A nanobody against the PhiH1 repressor

The starting design is a nanobody of 113 residues that sits against a helix and a neighbouring loop of the PhiH1 repressor from Halobacteriales. All structures and outcomes described here are computed predictions, with no measurement behind them.

The target sequence, possibly one domain of the protein, is: MRHSASWQNLWDDRILEIASLDDDGVVSVGDLSNHDLIRTSRSTVSRRCKKLAEHGLFRRVAEGVYVITDEGRGYLEGEYDVDQGIWLDQNQAEDGPTGPDAGTEEANGA

The starting nanobody is: QVQLQESGGGLVQPGGSLRLSCAASGTISNFNIAGWYRQAPGKERELVASIFRAGDTIYAESVEGRFTISRDNVKNTLYLQMNSLKPEDTAMYYCRDYKTKSWGQGTQVTVSS

Structure prediction before any mutation:
Amino acid sequence: MRHSASWQNLWDDRILEIASLDDDGVVSVGDLSNHDLIRTSRSTVSRRCKKLAEHGLFRRVAEGVYVITDEGRGYLEGEYDVDQGIWLDQNQAEDGPTGPDAGTEEANGA
Amino acid sequence: QVQLQESGGGLVQPGGSLRLSCAASGTISNFNIAGWYRQAPGKERELVASIFRAGDTIYAESVEGRFTISRDNVKNTLYLQMNSLKPEDTAMYYCRDYKTKSWGQGTQVTVSS
């Protein structure tokens, strides 16, 4: 079960899912805008990718190029709560202040 | 590598129903993001229905309300339930798994009185 926040819209999950299919987790706004399953404008895609990066689910690696973070993958798996900004471990999130910022690093475990 | 096999096509009268299946074998395919396409003679292949990992779906306007895409993750099988079939639905139907970007060989659906 995914734990979304109120700022997300239906394109956010679809964009994250498509990014997760790439072995390196990389997507571009250009490729997404031409994707058969993305039925919205390039400007909307660009805004959603920026929004995803602002909340730590993407990391911007170049103009218009993003990579899905560990938090982004965790969100898709129901392991990361986007609204609270915390990781969920089985029945409860880990204590502590470590929050979603770890998404700029390689996955180092849960 | 990836092998996708469509089945369930056939000849049907207008108003009839068919259920297409697409099985994946020998593969890392899981239909987390998947779709059904169709191609009528002389036309380009078009998206008919797609499904995302979360289960949300997209349908072509011409089939919405009549077709339902679904999957069984245990059997690793993608389905397309086609109701209220019309002659304009006549086409070769293909499944696609977006992880592997693979296509099946297709199954023919013919709607004729």

Numbering runs sequentially along each chain and follows no antibody scheme. The target's helix presents Arg14, Glu17, Ile18 and Leu21, and its loop presents His35, Asp36 and Leu37. The nanobody meets them with Ile33 of CDR1, a stretch of CDR2 from Phe52 to Ile58, and Tyr98 and Lys99 of CDR3. From the framework, Tyr37 hydrogen bonds to the target's Asp36 and Leu47 rests against its Leu37. Each step alters the nanobody and is compared with the working design, the best so far.

The first step changes phenylalanine 52 to methionine, arginine 53 to histidine and threonine 57 to glutamate. Predicted affinity decreases sharply, and no reliable pose emerges. In the starting design, Phe52 lies against the target's Arg14, Glu17, Ile18 and Leu37, Arg53 forms a salt bridge with the target's Glu77, and Thr57 only grazes Arg14. Losing the ring could be costly, but the three changes cannot be separated.

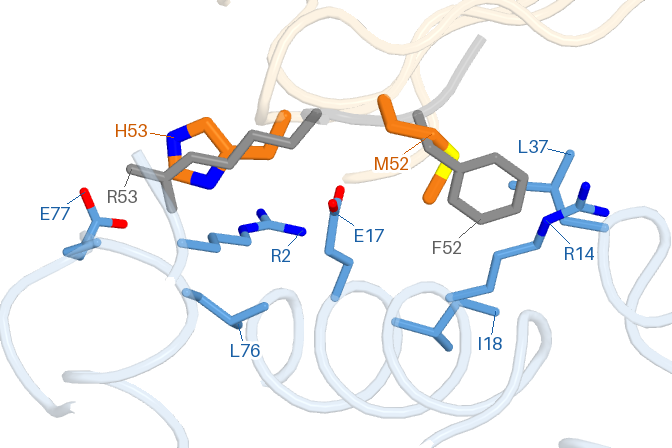
Phenylalanine 52 to methionine and arginine 53 to histidine near the target's Arg14, Glu17, Leu37 and Glu77, with old side chains gray, new ones orange and target residues blue. In every panel, a dashed line is a polar contact in that particular model; some don't hold up in repeat predictions, and the text doesn't count them.

Next, phenylalanine 52 to tyrosine is combined with tyrosine 98 to phenylalanine and lysine 99 to arginine. This variant ranks far lower and has no dependable pose. The original Tyr98 leans on the target's His35 and Leu37, while Lys99 touches Leu21, hydrogen bonds to its backbone and pairs with Asp23. Each change is conservative, yet a hydroxyl added at 52 or a broader charged group at 99 might not fit.

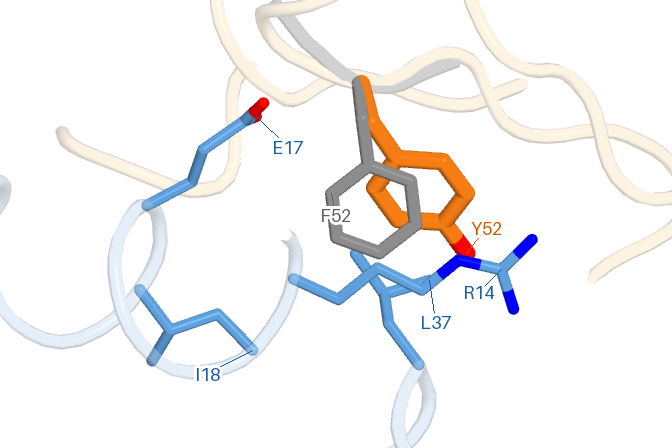
Phenylalanine 52 to tyrosine, overlaid on the earlier pose, with the target's Arg14, Glu17, Ile18 and Leu37.

Phenylalanine 52 to leucine, made alone, is expected to reduce affinity greatly. The complex is no longer predicted with confidence. Leucine is still hydrophobic, so the likely explanation is shape: a shorter, branched side chain may not span the target's helix and Leu37 as the flat ring does.

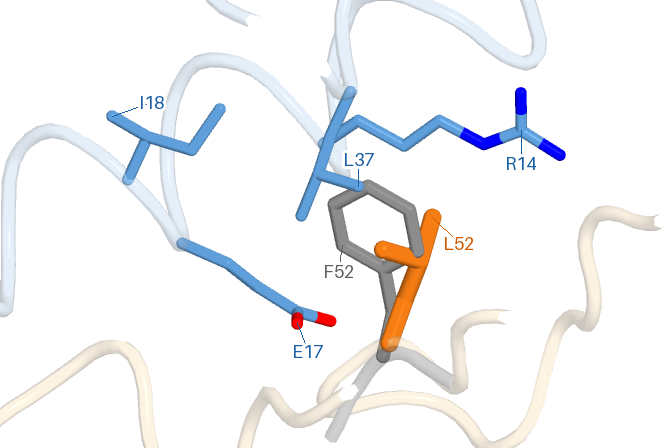
Phenylalanine 52 to leucine, overlaid on the earlier pose, with the target's Arg14, Glu17, Ile18 and Leu37.

With aspartate 56 to tyrosine, the design ranks much lower and finds no settled placement. The aspartate forms a salt bridge with the target's Arg14, though it also lies near the like charge of Glu17. Tyrosine removes both interactions and adds a large ring, so lost attraction, crowding or both may be responsible.

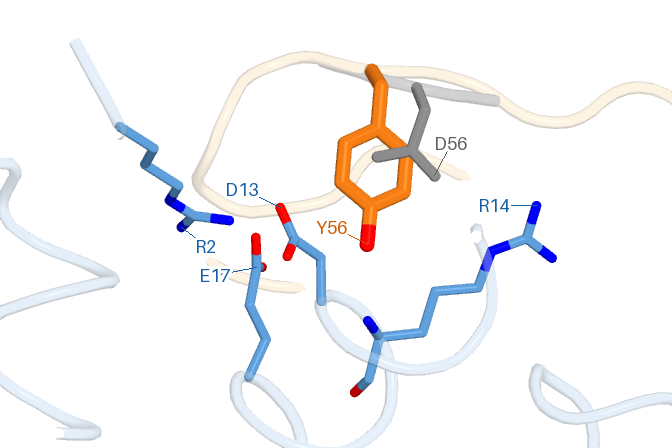
Aspartate 56 to tyrosine beside the target's Asp13, Arg14 and Glu17.

The following step changes arginine 53 to isoleucine, isoleucine 58 to leucine and tyrosine 98 to alanine. Predicted affinity falls steeply, leaving the pose uncertain. The changes remove the charge that pairs with the target's Glu77, reshape the side chain against Arg14 and strip away the ring that covers His35 and Leu37. The last is the most drastic chemically, but its share is unknown.

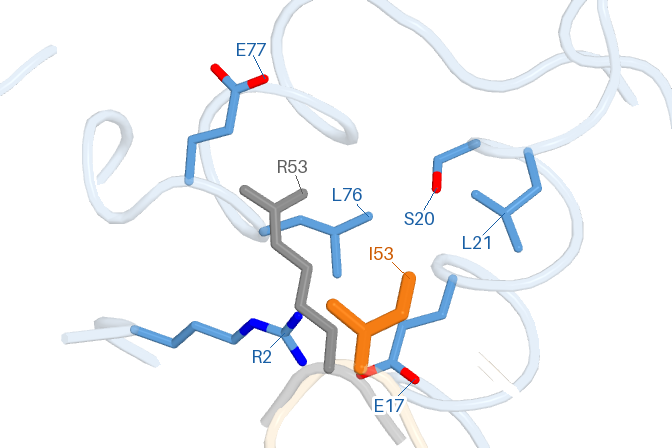
Arginine 53 to isoleucine among the target's Arg2, Glu17, Ser20 and Glu77.

Alanine 54 to aspartate is expected to reduce affinity severely, and no trustworthy pose is obtained. The backbone of Ala54 hydrogen bonds to the target's Glu17. An aspartate here would bring a negative charge close to that glutamate and to the target's Asp13, which makes repulsion a plausible cause.

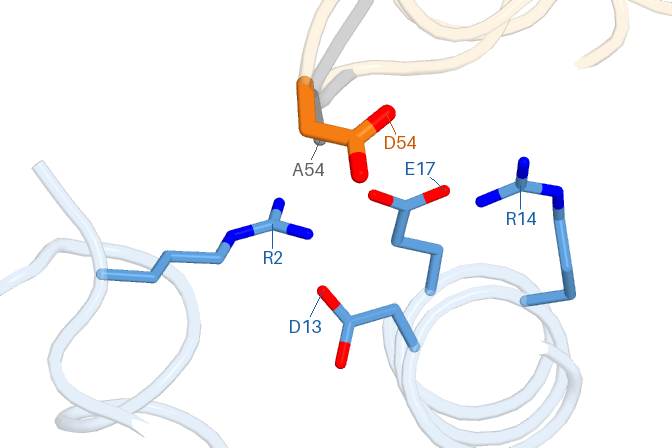
Alanine 54 to aspartate near the target's Asp13, Arg14 and Glu17.

Alanine 54 to serine ranks higher and becomes the working design. The backbone hydrogen bond to the target's Glu17 remains, and the nanobody's Asp56 no longer sits close to that like charge. A small, neutral, polar side chain may suit this acidic spot and let the loop settle more comfortably, although serine shows no new contact of its own.

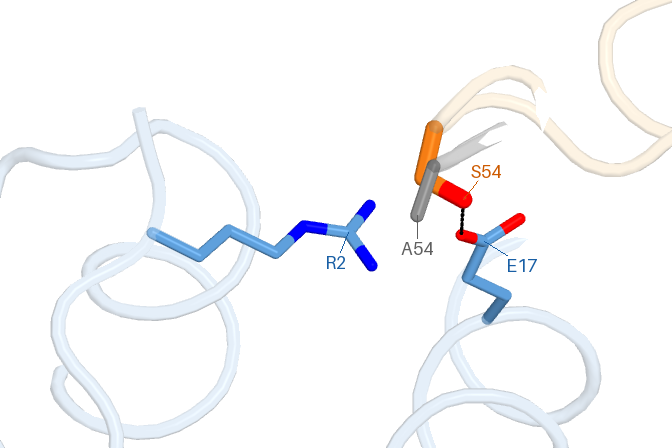
Alanine 54 to serine with the target's Arg2 and Glu17.

Arginine 53 to isoleucine, now made alone, leaves predicted affinity about the same and is not kept. Isoleucine gives up the salt bridge to the target's Glu77, but retains the backbone hydrogen bond to Glu17 and lies against that residue. Elsewhere, the nanobody's Leu47 parts from Leu37 and its Asp56 loses the salt bridge to Arg14. The new packing may offset these losses, and neither salt bridge appears essential in this setting.

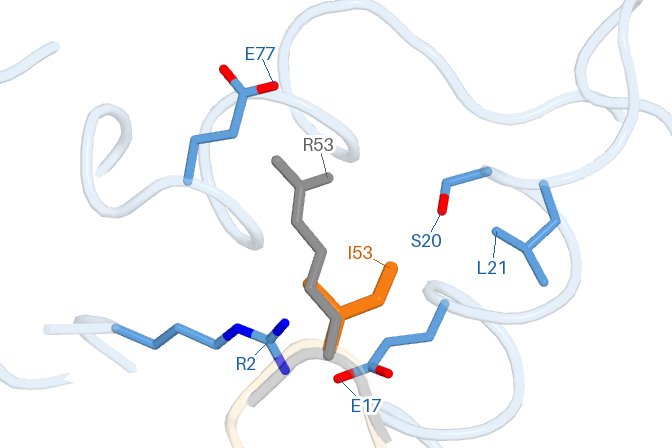
Arginine 53 to isoleucine beside the target's Arg2, Glu17, Leu21 and Glu77.

In CDR1, serine 29 to tyrosine is expected to enhance affinity, and the change is carried forward. Neither residue makes lasting contact with the target, but the nearby Asn32 now rests against the target's Leu21. The effect is presumably indirect, perhaps through the shape of the CDR1 loop.

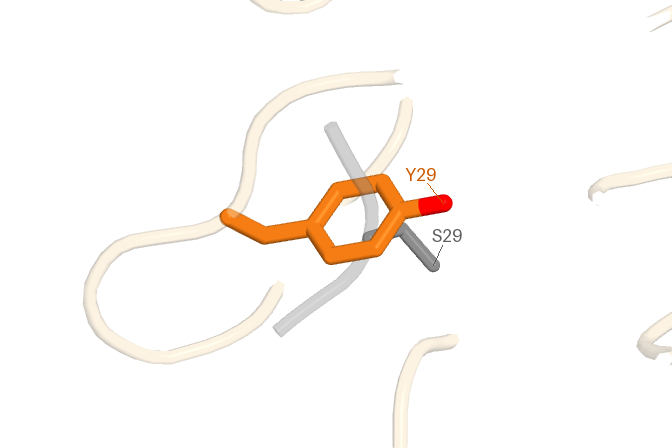
Serine 29 to tyrosine, with the earlier nanobody overlaid on the new pose and no target residue near enough to show.

Tyrosine 98 to phenylalanine ranks level with the working design, which stays as it is. Both rings lie against the target's His35 and Leu37. The hydroxyl therefore seems to add little, and the large loss in the second step more likely involves position 52 or 99.

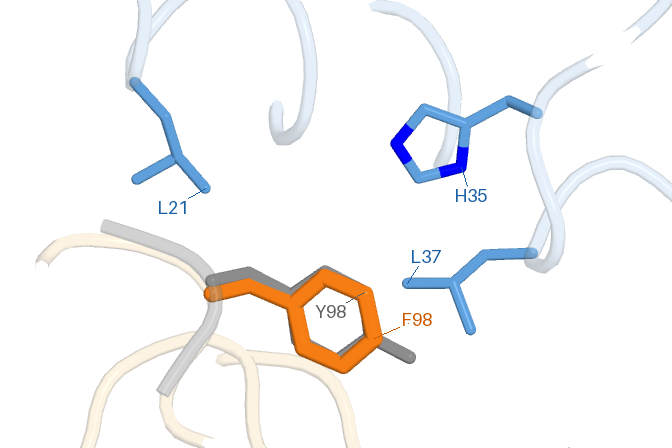
Tyrosine 98 to phenylalanine with the target's Leu21, His35 and Leu37.

Predicted affinity is also essentially unchanged by glycine 55 to aspartate, which is set aside. Position 55 has no persistent contact with the target in either form. The same charge that is so costly at 54 is tolerated one residue along, probably because it stays clear of the target's acidic groups.

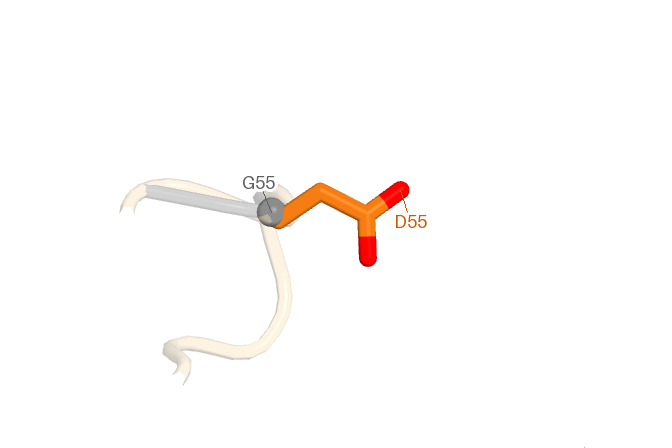
Glycine 55 to aspartate, with no target residue within drawing range.

When isoleucine 58 is changed to glutamate, predicted affinity decreases. In the working design the isoleucine touches the target's Arg14 and Leu37. Glutamate forms a salt bridge with Arg14 but leaves Leu37, and the nanobody's Leu47 also shifts from Leu37 to Asp36. Even with Lys99 regaining its hydrogen bond to the backbone of Leu21, the new ion pair apparently does not repay the lost hydrophobic cover.

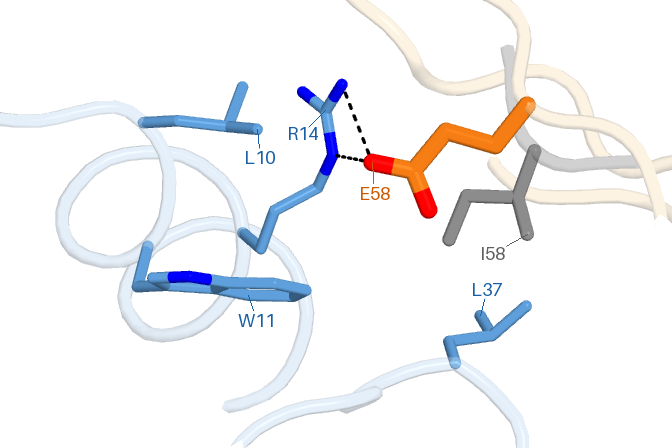
Isoleucine 58 to glutamate among the target's Leu10, Trp11, Arg14 and Leu37.

Tyrosine 98 to asparagine ranks far lower, with no convincing pose. A short amide offers little in place of a ring against the target's His35 and Leu37. Since phenylalanine serves as well as tyrosine, the broad aromatic surface is probably what matters here.

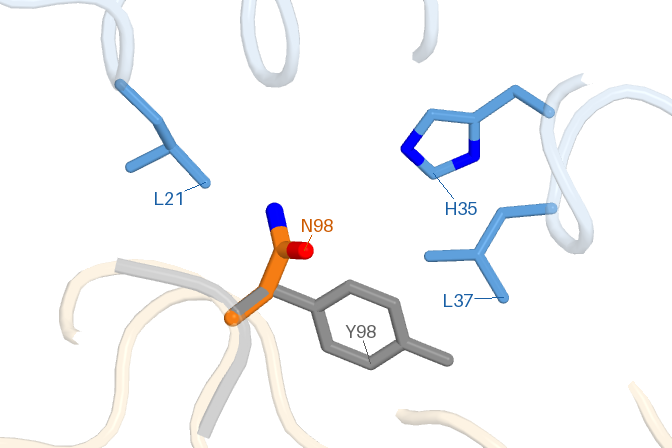
Tyrosine 98 to asparagine, overlaid on the earlier pose, with the target's Leu21, His35 and Leu37.

Another step joins arginine 53 to isoleucine, isoleucine 58 to methionine and tyrosine 98 to phenylalanine. Predicted affinity increases, and all three enter the working design. Ile53 lies against the target's Glu17, giving up both the salt bridge to Glu77 and a like-charge approach to Arg2. Met58 leaves Arg14 and reaches Leu37 and Arg39, while Phe98 keeps the contacts of the tyrosine. The nanobody's Ile33 now also touches Leu37, as its Leu47 moves from there to Asp36. The changes at 53 and 98 make little difference singly in earlier designs, but methionine is never tried alone, so the gain belongs to the combination.

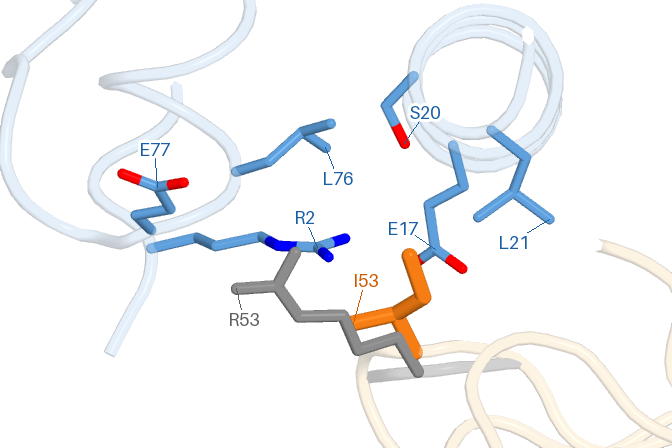
Arginine 53 to isoleucine with the target's Arg2, Glu17, Leu21 and Glu77.

Threonine 100 to serine has no clear effect on predicted affinity and is not adopted. Neither side chain at this CDR3 position engages the target steadily, so the missing methyl group has little to disturb.

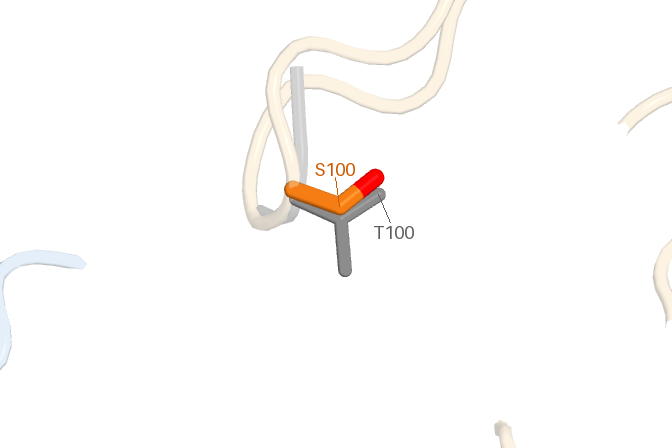
Threonine 100 to serine, with no target residue close enough to appear.

Asparagine 32 to leucine, threonine 57 to leucine and threonine 100 to serine together rank about equal to the working design, which is retained. Leu32 touches the target's Leu21 as asparagine does, Leu57 still only brushes Arg14, and Ser100 stays out of contact. The nanobody's Ile33 loses touch with Leu37. Extra hydrophobic surface at these margins seems to find nothing new to cover.

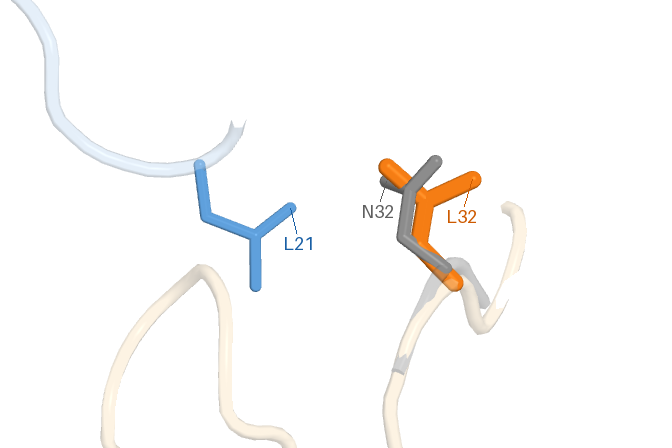
Asparagine 32 to leucine next to the target's Leu21.

Asparagine 32 to leucine is then combined with isoleucine 53 to arginine and phenylalanine 98 to tyrosine. The set is expected to reduce affinity greatly and is discarded. Leu32 and Tyr98 keep the contacts of the residues they replace. Arg53 regains the salt bridge to the target's Glu77 and hydrogen bonds to Ser20, but again approaches the positive Arg2, and Lys99 pairs with Asp23. Meanwhile the nanobody's Ile33 loses Leu37, its Leu47 loses Asp36 and its Asp56 loses the salt bridge to Arg14. The new polar contacts may come at the expense of the fit elsewhere, though the contacts do not fully explain so large a drop and no single change can be blamed.

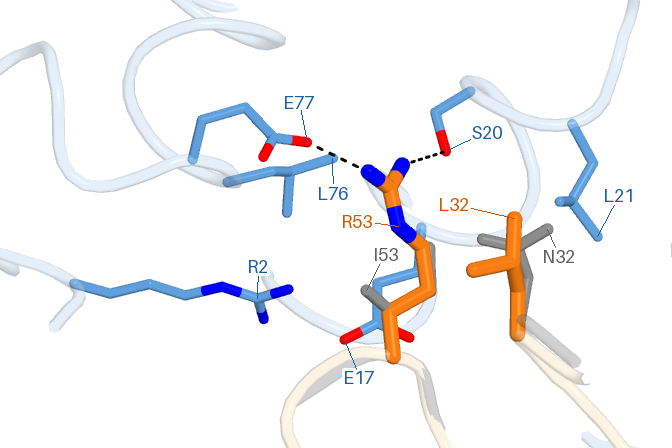
Isoleucine 53 to arginine and asparagine 32 to leucine near the target's Arg2, Glu17, Ser20, Leu21 and Glu77.

The best design overall carries Tyr29, Ile53, Ser54, Met58 and Phe98. It ranks far higher than the start, and its interface is predicted with confidence.

Its sequence is: QVQLQESGGGLVQPGGSLRLSCAASGTIYNFNIAGWYRQAPGKERELVASIFISGDTMYAESVEGRFTISRDNVKNTLYLQMNSLKPEDTAMYYCRDFKTKSWGQGTQVTVSS

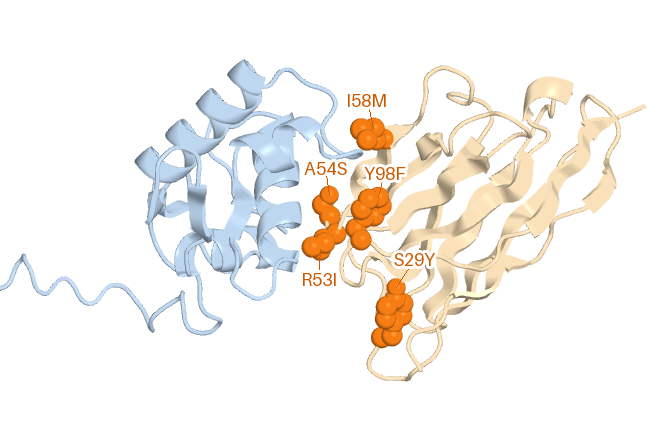
The whole final complex, with the target pale blue, the nanobody pale orange and the side chains that differ from the start as orange spheres.

Against this target, the predictions favor a binder that covers Leu37 and the adjoining helix with well-shaped hydrophobic side chains. On the nanobody, that means phenylalanine at 52 against the target's Arg14, Glu17 and Leu37, an aromatic ring at 98 against His35 and Leu37, and a nonpolar side chain such as methionine at 58. Ile33 and Lys99 add cover on the target's Leu21, and framework Tyr37 and Leu47 meet its Asp36, though none of these is varied alone.

The predictions also favor backbone hydrogen bonds from 53 and 54 to the target's Glu17, with a small neutral serine at 54 and, alongside Met58 and Phe98, isoleucine at 53. Aspartate suits 56, facing Arg14, and tyrosine at 29 seems to help indirectly, while 55 and 100 tolerate the changes tried. They count against leucine at 52, a negative charge at 54, tyrosine at 56, a small polar residue at 98, and trading hydrophobic contact at 58 for a salt bridge.